The target is the aminotransferase class I/classII large domain-containing protein from Fusobacterium animalis.

Target sequence: MDKHLEKLRLNLKKKMEYMISELQKIKHLEIMHIPKGGFFIWVNLANYINSEKFYYKCRLRGLSILPGFIFYSSTEEVTSKIRISIVPSTIKEMKRGLEIIQDVLNNCDFKLN

Starting antibody Fv, numbered sequentially along each chain: VH: EVQLQESGAELMKPGASVKISCKATGYTLTDYEIEWIKQRPGHSLEWIGEIDPKNGNTYYNEKVKGKVTFTADASSNTAYMQLSSLTSEDSAVYYCARFTNSHEYWGQGTTLTVSS VL: DIELTQSPATLSVTPGDSVSLSCRASQSIYLVLHWYQQKSHESPRLLIKYSKTSASGIPSRFSGSGSGTDFTLSINSVETEDFGVYFCQQRSDEPRTFGGGTKLDIK

Computed backbone of the complex, before any changes:
């Protein structure tokens, strides 16, 4: 039992480090903060990215089906913030979500002046 | 070539106020947040806070509460930090900076000296 | 506030030596630790981002390691232009904080 729990904790740490390591490579995002004791990362889109277009294109590519990627919006406004939780996600799911985000951001149509 | 150009050195008396400027060239100021950092002589760097020039939202380190005010002017592509009620503890070099995942840019620093 | 403790405070070396500088965080910051070099009368220069990733244009003799609370900046074969003060910074939480610095003196 104790060995099983230790392995689980190491796996969660590795997932967090993996996600941070990959997010830092995306120049259009900023890691805002990582709450103490949490297993999620707050990420912000750069001000020149049209958040509404970005989220729409991500949904079209299936990001909304992947666990752990949460976009915040209101009835009147979509925020630039993304919460990424690693607890519900496998490494494969995290890789797919990152691929979708990077693919969408490589499209110049999303930039605003 | 992105640059952050700060205003020149200031010599001030206690109780006065000063406004330090940080002019961005090579990019549109409202595209990124601007952070401010203080360094007293012989001391480490101290994060003062940040401003989002797009909407004017600010975050201040609790340690500088009531001392500093950040503003930004999109038309001049310039961010500002005002320090009020100056004391000798405010004597320092002040940097503006822009941090992103891909690169960081620092101003050259503005030396503020507060003496009687 | 997340406190960063750097050690040693001062390190004197001969060019060609290899050195390690330590930064310890008061709580886990995962990989969100950056290393800066500051020379006299200059703005800080980023050396290593996210604990282990070299910044653009930084000589390969600089490398970083660690995660969680214990981090190391290594300089392999120190050169005379490496003297100055080295700072670690965490950006895992607000306020962002810096370590107290390690001064590297060249003999």
């Amino acid at each position: 039992m104790d060995k099983h729990l230790e392995k689980l904790r190491l796996n969660l740490k590795k997932k967090m480090e993996y996600m941070i390591s990959e997010l830092q490579k995306i120049k259009h995002l900023e890691i805002m903060h990582i709450p103490k004791g949490g297993f999620f990362i707050w990420v912000n889109l750069a001000n020149y990215i049209n958040s509404e277009k970005f989220y729409y294109k991500c949904r079209l590519r299936g990001l909304s089906i992947l666990p752990g990627f949460i976009f915040y919006s209101s009835t009147e406004e979509v925020t630039s913030k993304i919460r990424i939780s690693i607890v519900p996600s496998t490494i494969k799911e995290m890789k797919r979500g990152l691929e979708i985000i990077q693919d969408v951001l490589n499209n110049c149509d999303f930039k605003l002046n | 070539e992105v640059q952050l150009q700060e205003s020149g050195a200031e010599l001030m008396k206690p109780g006065a106020s000063v406004k330090i400027s940080c002019k961005a060239t090579g990019y549109t100021l409202t595209d990124y947040e601007i952070e401010w950092i203080k360094q007293r002589p012989g001391h480490s760097l101290e994060w003062i806070g940040e401003i989002d020039p797009k909407n004017g939202n600010t975050y201040y380190n609790e340690k500088v509460k009531g001392k500093v005010t950040f503003t930004a002017d999109a038309s001049s592509n310039t961010a500002y930090m005002q320090l009020s009620s100056l004391t000798s503890e405010d004597s320092a070099v002040y940097y503006c900076a822009r941090f992103t995942n891909s690169h960081e840019y620092w101003g050259q620093g503005t030396t503020l000296t507060v003496s009687s | 506030d997340i406190e960063l403790t750097q050690s040693p405070a001062t390190l004197s070396v001969t060019p060609g030596d290899s050195v390690s500088l330590s930064c310890r965080a008061s709580q886990s910051i995962y990989l969100v630790l950056h290393w800066y070099q500051q020379k006299s009368h200059e703005s800080p220069r980023l050396l290593i981002k996210y604990s282990k990733t070299s910044a653009s244009g930084i000589p390969s003799r600089f490398s970083g390691s660690g995660s969680g609370t214990d981090f190391t900046l290594s300089i392999n074969s120190v050169e005379t232009e490496d003297f100055g003060v080295y700072f670690c910074q965490q950006r895992s939480d607000e306020p962002r904080t810096f370590g107290g610095g390690t001064k590297l003196d060249i003999k």

All structures and binding outcomes here are computed predictions, and none has been checked by experiment.

## Design 1

VH N101Y + VL L31T yields a binder predicted to grip the target far less firmly than the starting antibody, which remains the incumbent. VH Asn101 hydrogen-bonds to the backbone of target Leu23, Ile26 and Leu29, while VL Leu31 rests against target Glu17. The mutant cannot be placed reliably on the target. A bulky ring may not fit where the small amide meets the backbone, though either mutation could be responsible.

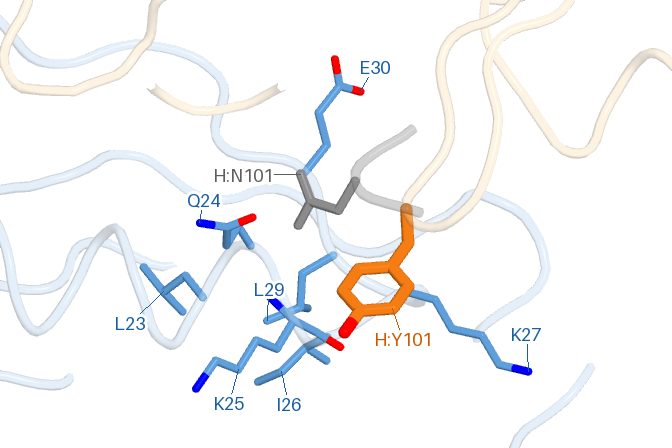
VH N101Y is overlaid on the earlier pose, with the old side chain gray, the new one orange, and target residues including Leu23, Ile26 and Leu29 blue. Throughout, dashed lines are the polar contacts of just the one model drawn; a bond that most other predictions lack is treated as absent in the text.

## Design 2

VL S92A + E94Y likely favors complex formation, and this design becomes the incumbent. VL Ala92 keeps serine's backbone hydrogen bond with target Ile34, which needs no side-chain hydroxyl. VL Glu94 has no lasting contact, whereas its tyrosine replacement lies against target Met32 and His33. That added aromatic packing is a plausible source of the gain, although the two mutations are not tested separately.

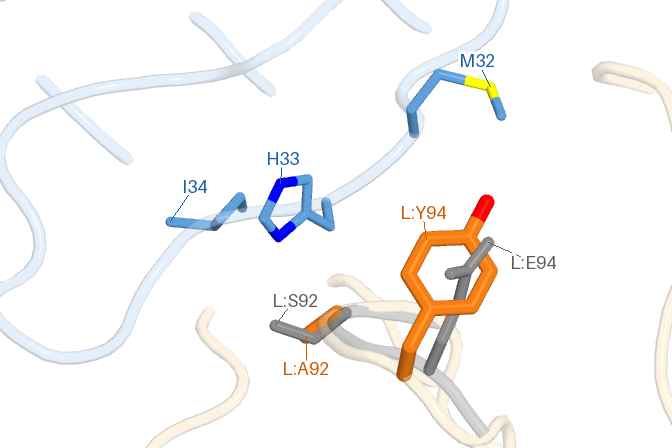
VL S92A + E94Y is shown with target Met32, His33 and Ile34.

## Design 3

VH N101D + S102Q + VL R91K + D93G is predicted to enhance affinity over the incumbent, and all four mutations carry forward. VH Asp101 trades asparagine's hydrogen bonds to the backbone of target Ile26 and Leu29 for one to the backbone of Ile31, and its own backbone bonds to target Glu30. VH Gln102 reaches the backbone of target Gln24 and leans on Lys27, where the shorter serine has no stable partner.

VL Lys91 gives up arginine's salt bridge to target Glu30, while VL position 93 still only grazes target His33. Elsewhere, VH Thr100 meets target Glu30 and VH Tyr32 bonds to target Tyr48. Together, the gains apparently outweigh both the lost bridge and the new negative charge near Glu30.

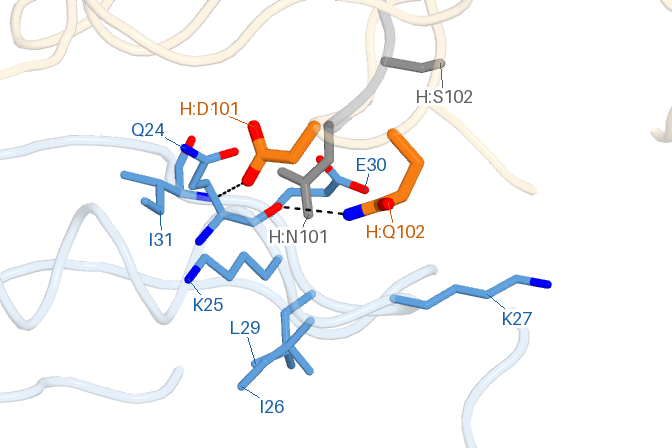
VH N101D + S102Q is shown with target Gln24, Lys27, Glu30 and Ile31.

## Design 4

For VL Q27I + Y30F + A92L + Y94F, the computed outcome against the incumbent is negative for binding. VL Tyr30 touches target Lys13, Met16, Ile20 and Ile34, but phenylalanine keeps only Met16 and Ile20. VL Ile27 loses a faint contact with target Lys36, VL Leu92 adds packing against target Ile34, and VL Phe94 stays on target His33. Making these loops more hydrophobic does not appear to improve their overall fit.

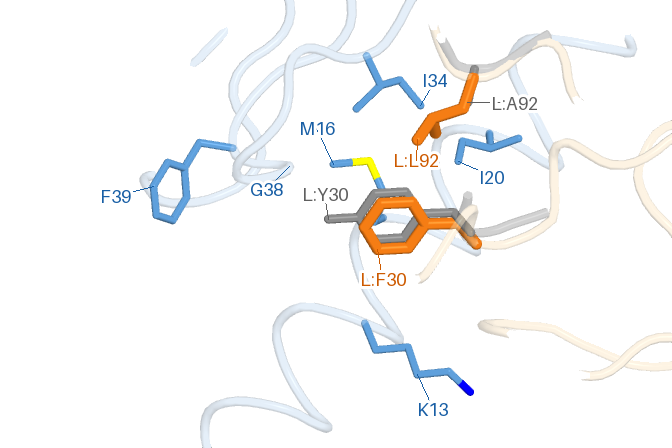
VL Y30F + A92L is shown with target Lys13, Met16, Ile20 and Ile34.

## Design 5

VH T30R + VL Y30N + L31F + R96H gives a much weaker predicted grip than the incumbent, with no dependable bound structure. The mutations replace the broadly packed VL Tyr30, VL Leu31 beside target Glu17, and VL Arg96, which bonds to the backbone of target Met32. VH Thr30 bonds to target Asn47 through its backbone, so the VL changes seem the likelier cause.

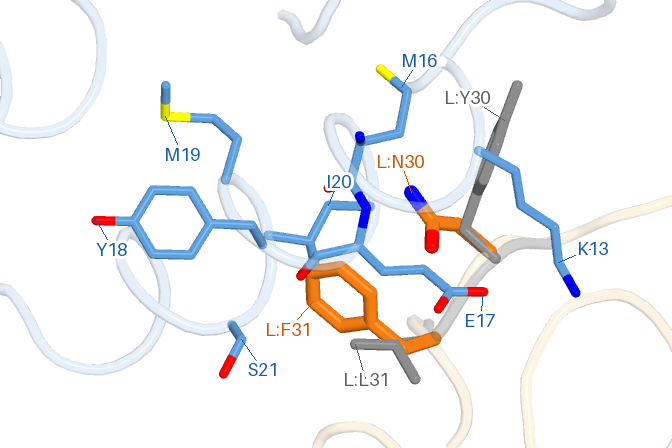
VL Y30N + L31F is overlaid on the earlier pose near target Met16, Glu17 and Ile20.

## Design 6

VL Q27E + K91Y likely disfavors complex formation, and by a wide margin. VL Glu27 turns a glancing contact with target Lys36 into a salt bridge, while VL Tyr91, like the lysine, hardly reaches the target. Meanwhile, VH Asp101 loses its contacts with target Gln24 and Ile31 and bonds to the backbone of His28. The new ring may disturb the VH loop, at a cost that the added charge pair cannot repay.

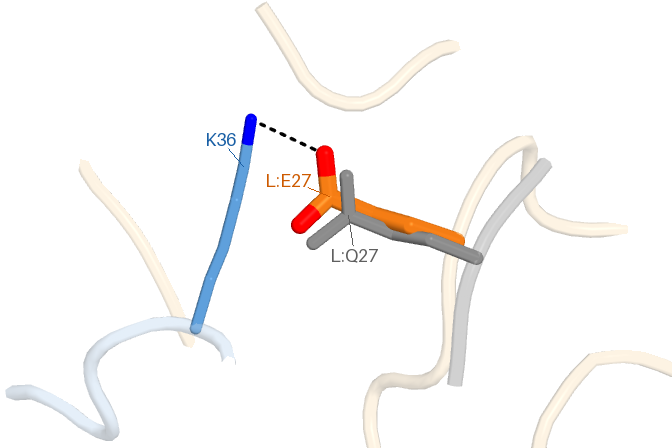
VL Q27E is shown with target Lys36.

## Design 7

VH D31Q + E33N + T100N + VL Y50N is predicted to reduce affinity sharply relative to the incumbent. VH Gln31 and Asn33 gain hydrogen bonds to target Asn47, but VH Asn100 largely loses threonine's packing against target Glu30. VL Asn50 bonds to target Gln24 while giving up tyrosine's contacts with Ile20 and Ile31, and VH Asp101 loses its bond to target Glu30. The new polar contacts seem a poor exchange for the lost packing.

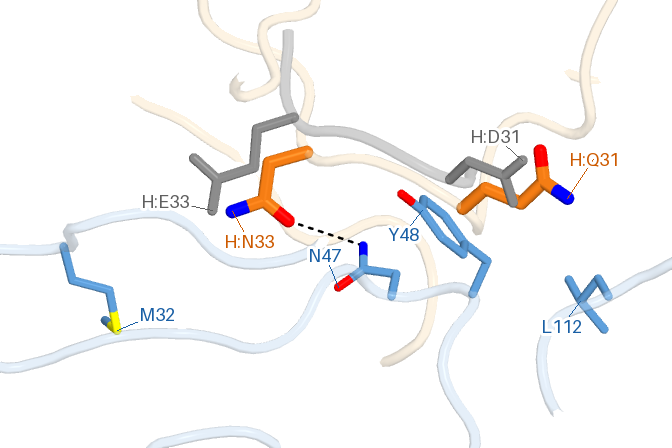
VH D31Q + E33N is shown with target Met32, Asn47 and Tyr48.

## Design 8

For VH T30R + D31S, computed binding is about flat, so the incumbent stays. VH Arg30 keeps the hydrogen bond to target Asn47, as suits a contact made through the binder's backbone. VH Ser31 only brushes target Tyr48, where aspartate packs against it. Neither original side chain looks essential.

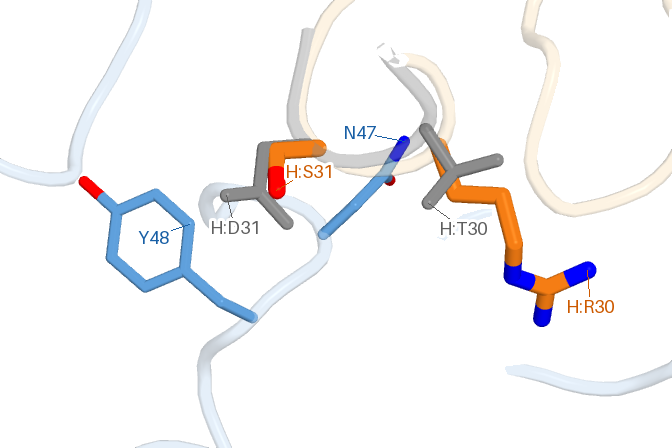
VH T30R + D31S is shown with target Asn47 and Tyr48.

## Design 9

VH D31F + VL K49H yields a binder expected to grip about as firmly as the incumbent, and is not kept. VH Phe31 still rests on target Tyr48 and adds a backbone bond with Asn47. VL His49, like the lysine, only skims target Gln24. VH position 31 thus appears to accept acidic, small polar and aromatic side chains alike.

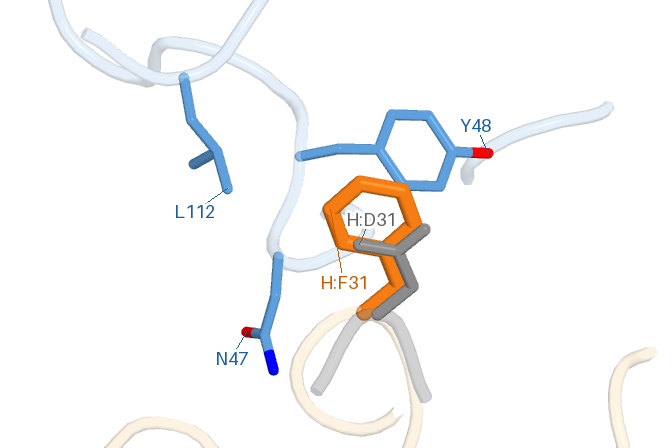
VH D31F is shown with target Asn47, Tyr48 and Leu112.

## Design 10

VH Y32W + VL Y50F + T53I + Y94F likely disfavors complex formation strongly. In the incumbent, VH Tyr32 hydrogen-bonds to target Tyr48 and VL Thr53 to target Gln24, while VL Tyr50 and Tyr94 supply packing. Every mutation removes a hydroxyl, so lost polar contacts are a reasonable suspicion, but the modelled complex is too uncertain to show them.

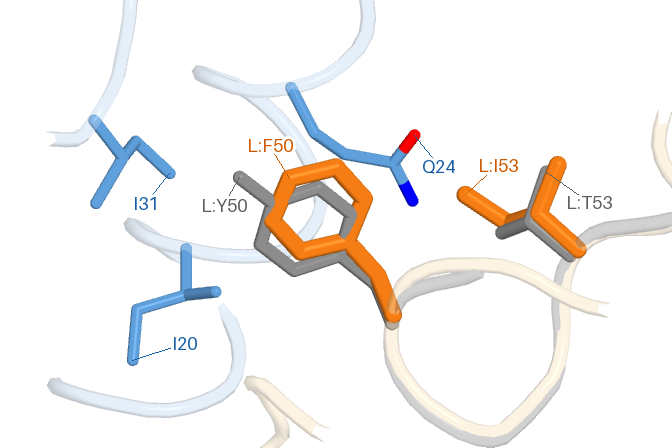
VL Y50F + T53I is overlaid on the earlier pose near target Ile20, Gln24 and Ile31.

## Design 11

VL Q27Y + Y30R is predicted to lower affinity far below the incumbent's, and no credible binding mode emerges. VL Gln27 scarcely meets target Lys36, whereas VL Tyr30 covers target Met16, Ile20 and Ile34 next to Lys13. Arginine would bring a positive charge onto a mostly nonpolar patch beside a lysine, which may explain the loss.

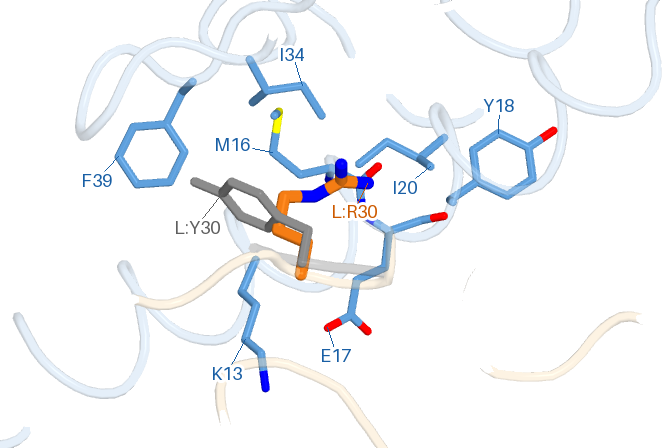
VL Y30R is overlaid on the earlier pose near target Lys13, Met16, Ile20 and Ile34.

## Design 12

For VH D52V + VL L31F, the computed outcome is strongly negative for binding, and the binder's placement is unresolved. Valine's side chain cannot reproduce the hydrogen bond from VH Asp52 to target Asn47. Phenylalanine may also crowd the helix where VL Leu31 meets target Glu17.

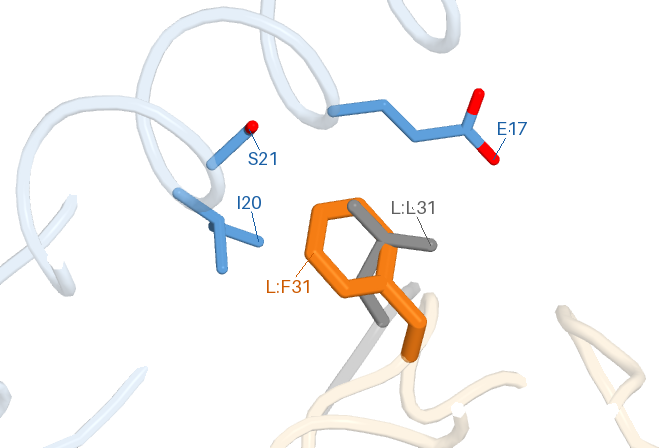
VL L31F is shown with target Glu17, Ile20 and Ser21.

## Design 13

VH D52Q + Q102E + VL Y50W + A92T yields a binder modelled to hold the target far less firmly than the incumbent. Larger side chains replace VH Asp52 at target Asn47, VL Tyr50 at target Ile20, Gln24 and Ile31, and VL Ala92 at target Ile34. VH Glu102 also lacks the amide that can donate a hydrogen bond to the backbone of target Gln24. Without a trustworthy complex, crowding and lost bonding both remain possible.

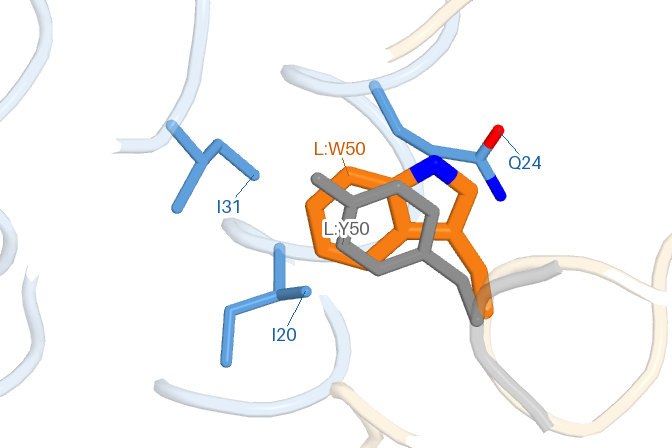
VL Y50W is overlaid on the earlier pose near target Ile20, Gln24 and Ile31.

## Design 14

VH E33F + VL Y30V + L31Y + T53L likely works heavily against complex formation, leaving no convincing docked structure. VH Glu33 is only marginally in contact with target Met32, but the three VL residues all engage the target helix running through Met16, Glu17 and Gln24. Shrinking VL Tyr30, enlarging VL Leu31 and removing the VL Thr53 hydroxyl could each spoil that fit.

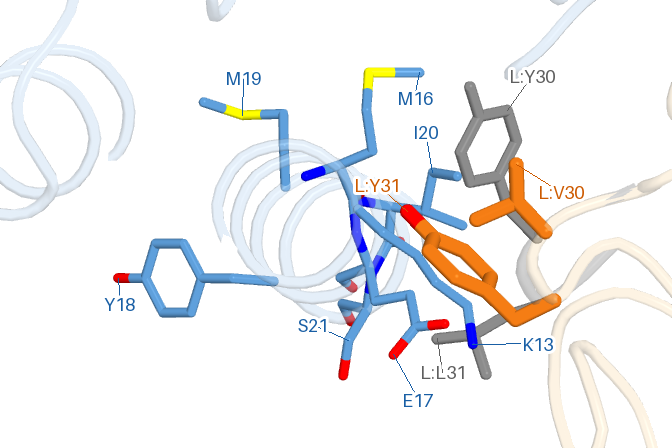
VL Y30V + L31Y is overlaid on the earlier pose near target Met16, Glu17 and Ile20.

## Design 15

VH D31Q + VL Y50H is predicted to cut affinity greatly compared with the incumbent, and its new contacts cannot be assigned. VH position 31, beside target Tyr48, tolerates substitution in designs 8 and 9, so suspicion falls on VL Y50H. The smaller, more polar histidine probably covers target Ile20 and Ile31 less well than tyrosine.

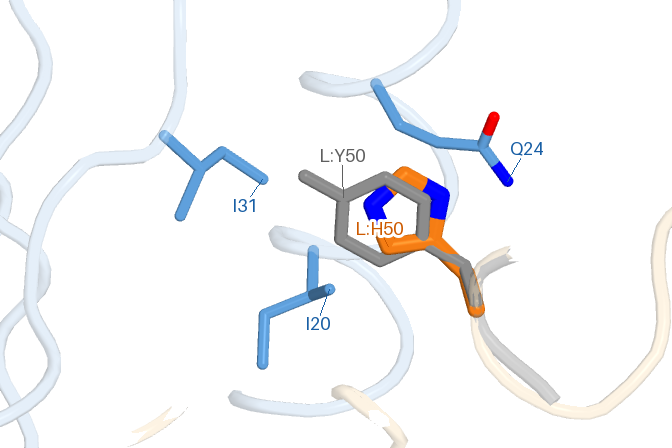
VL Y50H is overlaid on the earlier pose near target Ile20, Gln24 and Ile31.

## Design 16

For VH K54V + D101E + VL K49E + Y50E, computed binding falls far short of the incumbent's, with no well-defined complex. Valine removes the VH Lys54 side chain that reaches target Asn47, and glutamate lengthens VH Asp101 near the like-charged target Glu30. VL Lys49 makes little contact, but an acid replacing VL Tyr50 would face the nonpolar target Ile20 and Ile31. Several of these changes may contribute.

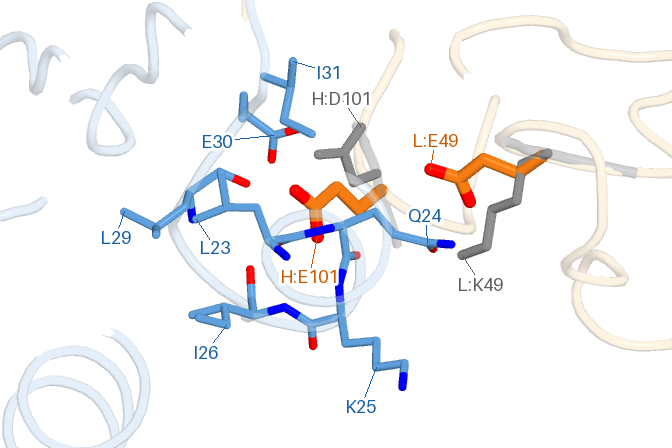
VH D101E + VL K49E is overlaid on the earlier pose near target Gln24, Glu30 and Ile31.

## Design 17

VH T28I + D52N yields a binder predicted to grip the target more firmly, and it becomes the incumbent. VH Asn52 keeps aspartate's hydrogen bond to target Asn47 without the charge, and VH position 28 has no persistent contact before or after. VH Asp101 gains packing against target Glu30, while VH Tyr32 loses its bond to target Tyr48. These contacts do not clearly explain the gain, though a neutral amide may be easier to bury than an acid.

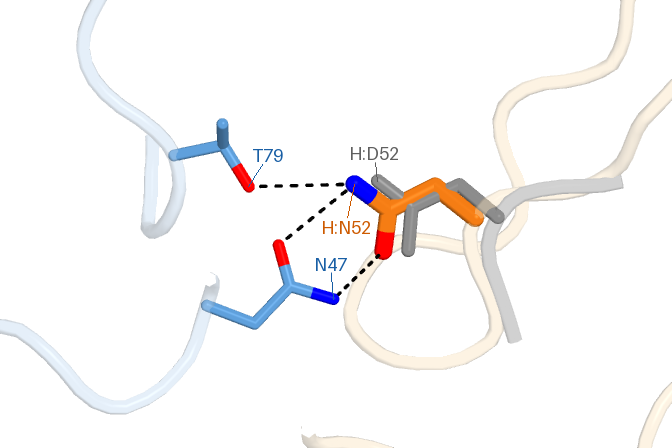
VH D52N is shown with target Asn47 and Thr79.

## Design 18

VH Y32L + P53S + VL Y30F + L31Q likely disfavors complex formation severely, so the incumbent stands. The mutations remove the VH Tyr32 ring from target Tyr48, may loosen the loop at VH Pro53, and alter VL Tyr30 and Leu31 against target Met16, Glu17 and Ile20. No reliable bound structure is available to separate these effects.

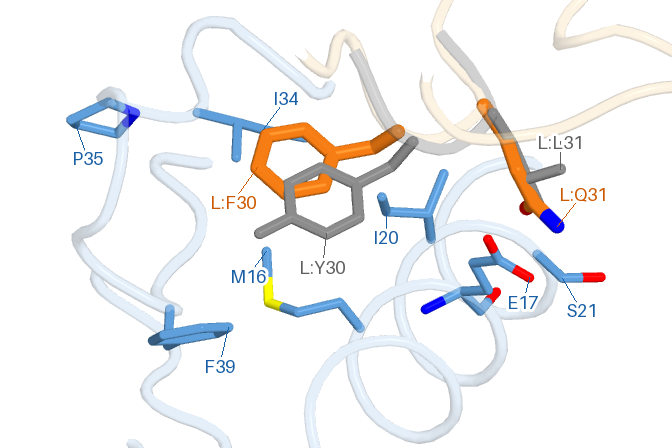
VL Y30F + L31Q is overlaid on the earlier pose near target Met16, Glu17, Ile20 and Ile34.

## What the predictions favor

Design 17 is the overall best, with a confidently modelled interface and far better predicted binding than the start. It carries VH T28I + D52N + N101D + S102Q and VL R91K + S92A + D93G + E94Y.

Final sequence: VH: EVQLQESGAELMKPGASVKISCKATGYILTDYEIEWIKQRPGHSLEWIGEINPKNGNTYYNEKVKGKVTFTADASSNTAYMQLSSLTSEDSAVYYCARFTDQHEYWGQGTTLTVSS VL: DIELTQSPATLSVTPGDSVSLSCRASQSIYLVLHWYQQKSHESPRLLIKYSKTSASGIPSRFSGSGSGTDFTLSINSVETEDFGVYFCQQKAGYPRTFGGGTKLDIK

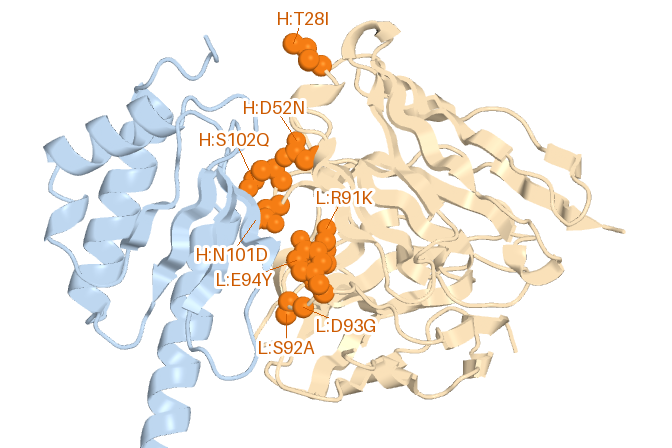
The whole final complex shows the target in pale blue, the binder in pale orange, and side chains that differ from the start as orange spheres.

The predictions favor tyrosines at VL 30 and 50, covering target Met16, Ile20, Ile31 and Ile34, with VL Leu31 against target Glu17. Every design that alters one of these three fares worse, although always alongside other mutations. A further tyrosine at VL 94, against target His33, accompanies a gain.

Around this packing, the favored contacts are mostly polar. VH Asp101, VH Gln102 and VL Arg96 bond to the target backbone, VL Thr53 to target Gln24, and VH Asn52 to target Asn47, while the small VL Ala92 pairs its backbone with target Ile34. VH positions 30 and 31 tolerate variety without evident benefit.

The predictions argue against replacing VL Tyr30 or Tyr50, even with other aromatics, and against enlarging VH 52 or 101 or putting a ring at VL 91. They also caution against trading established packing and backbone bonds for a new salt bridge or hydrogen bond elsewhere.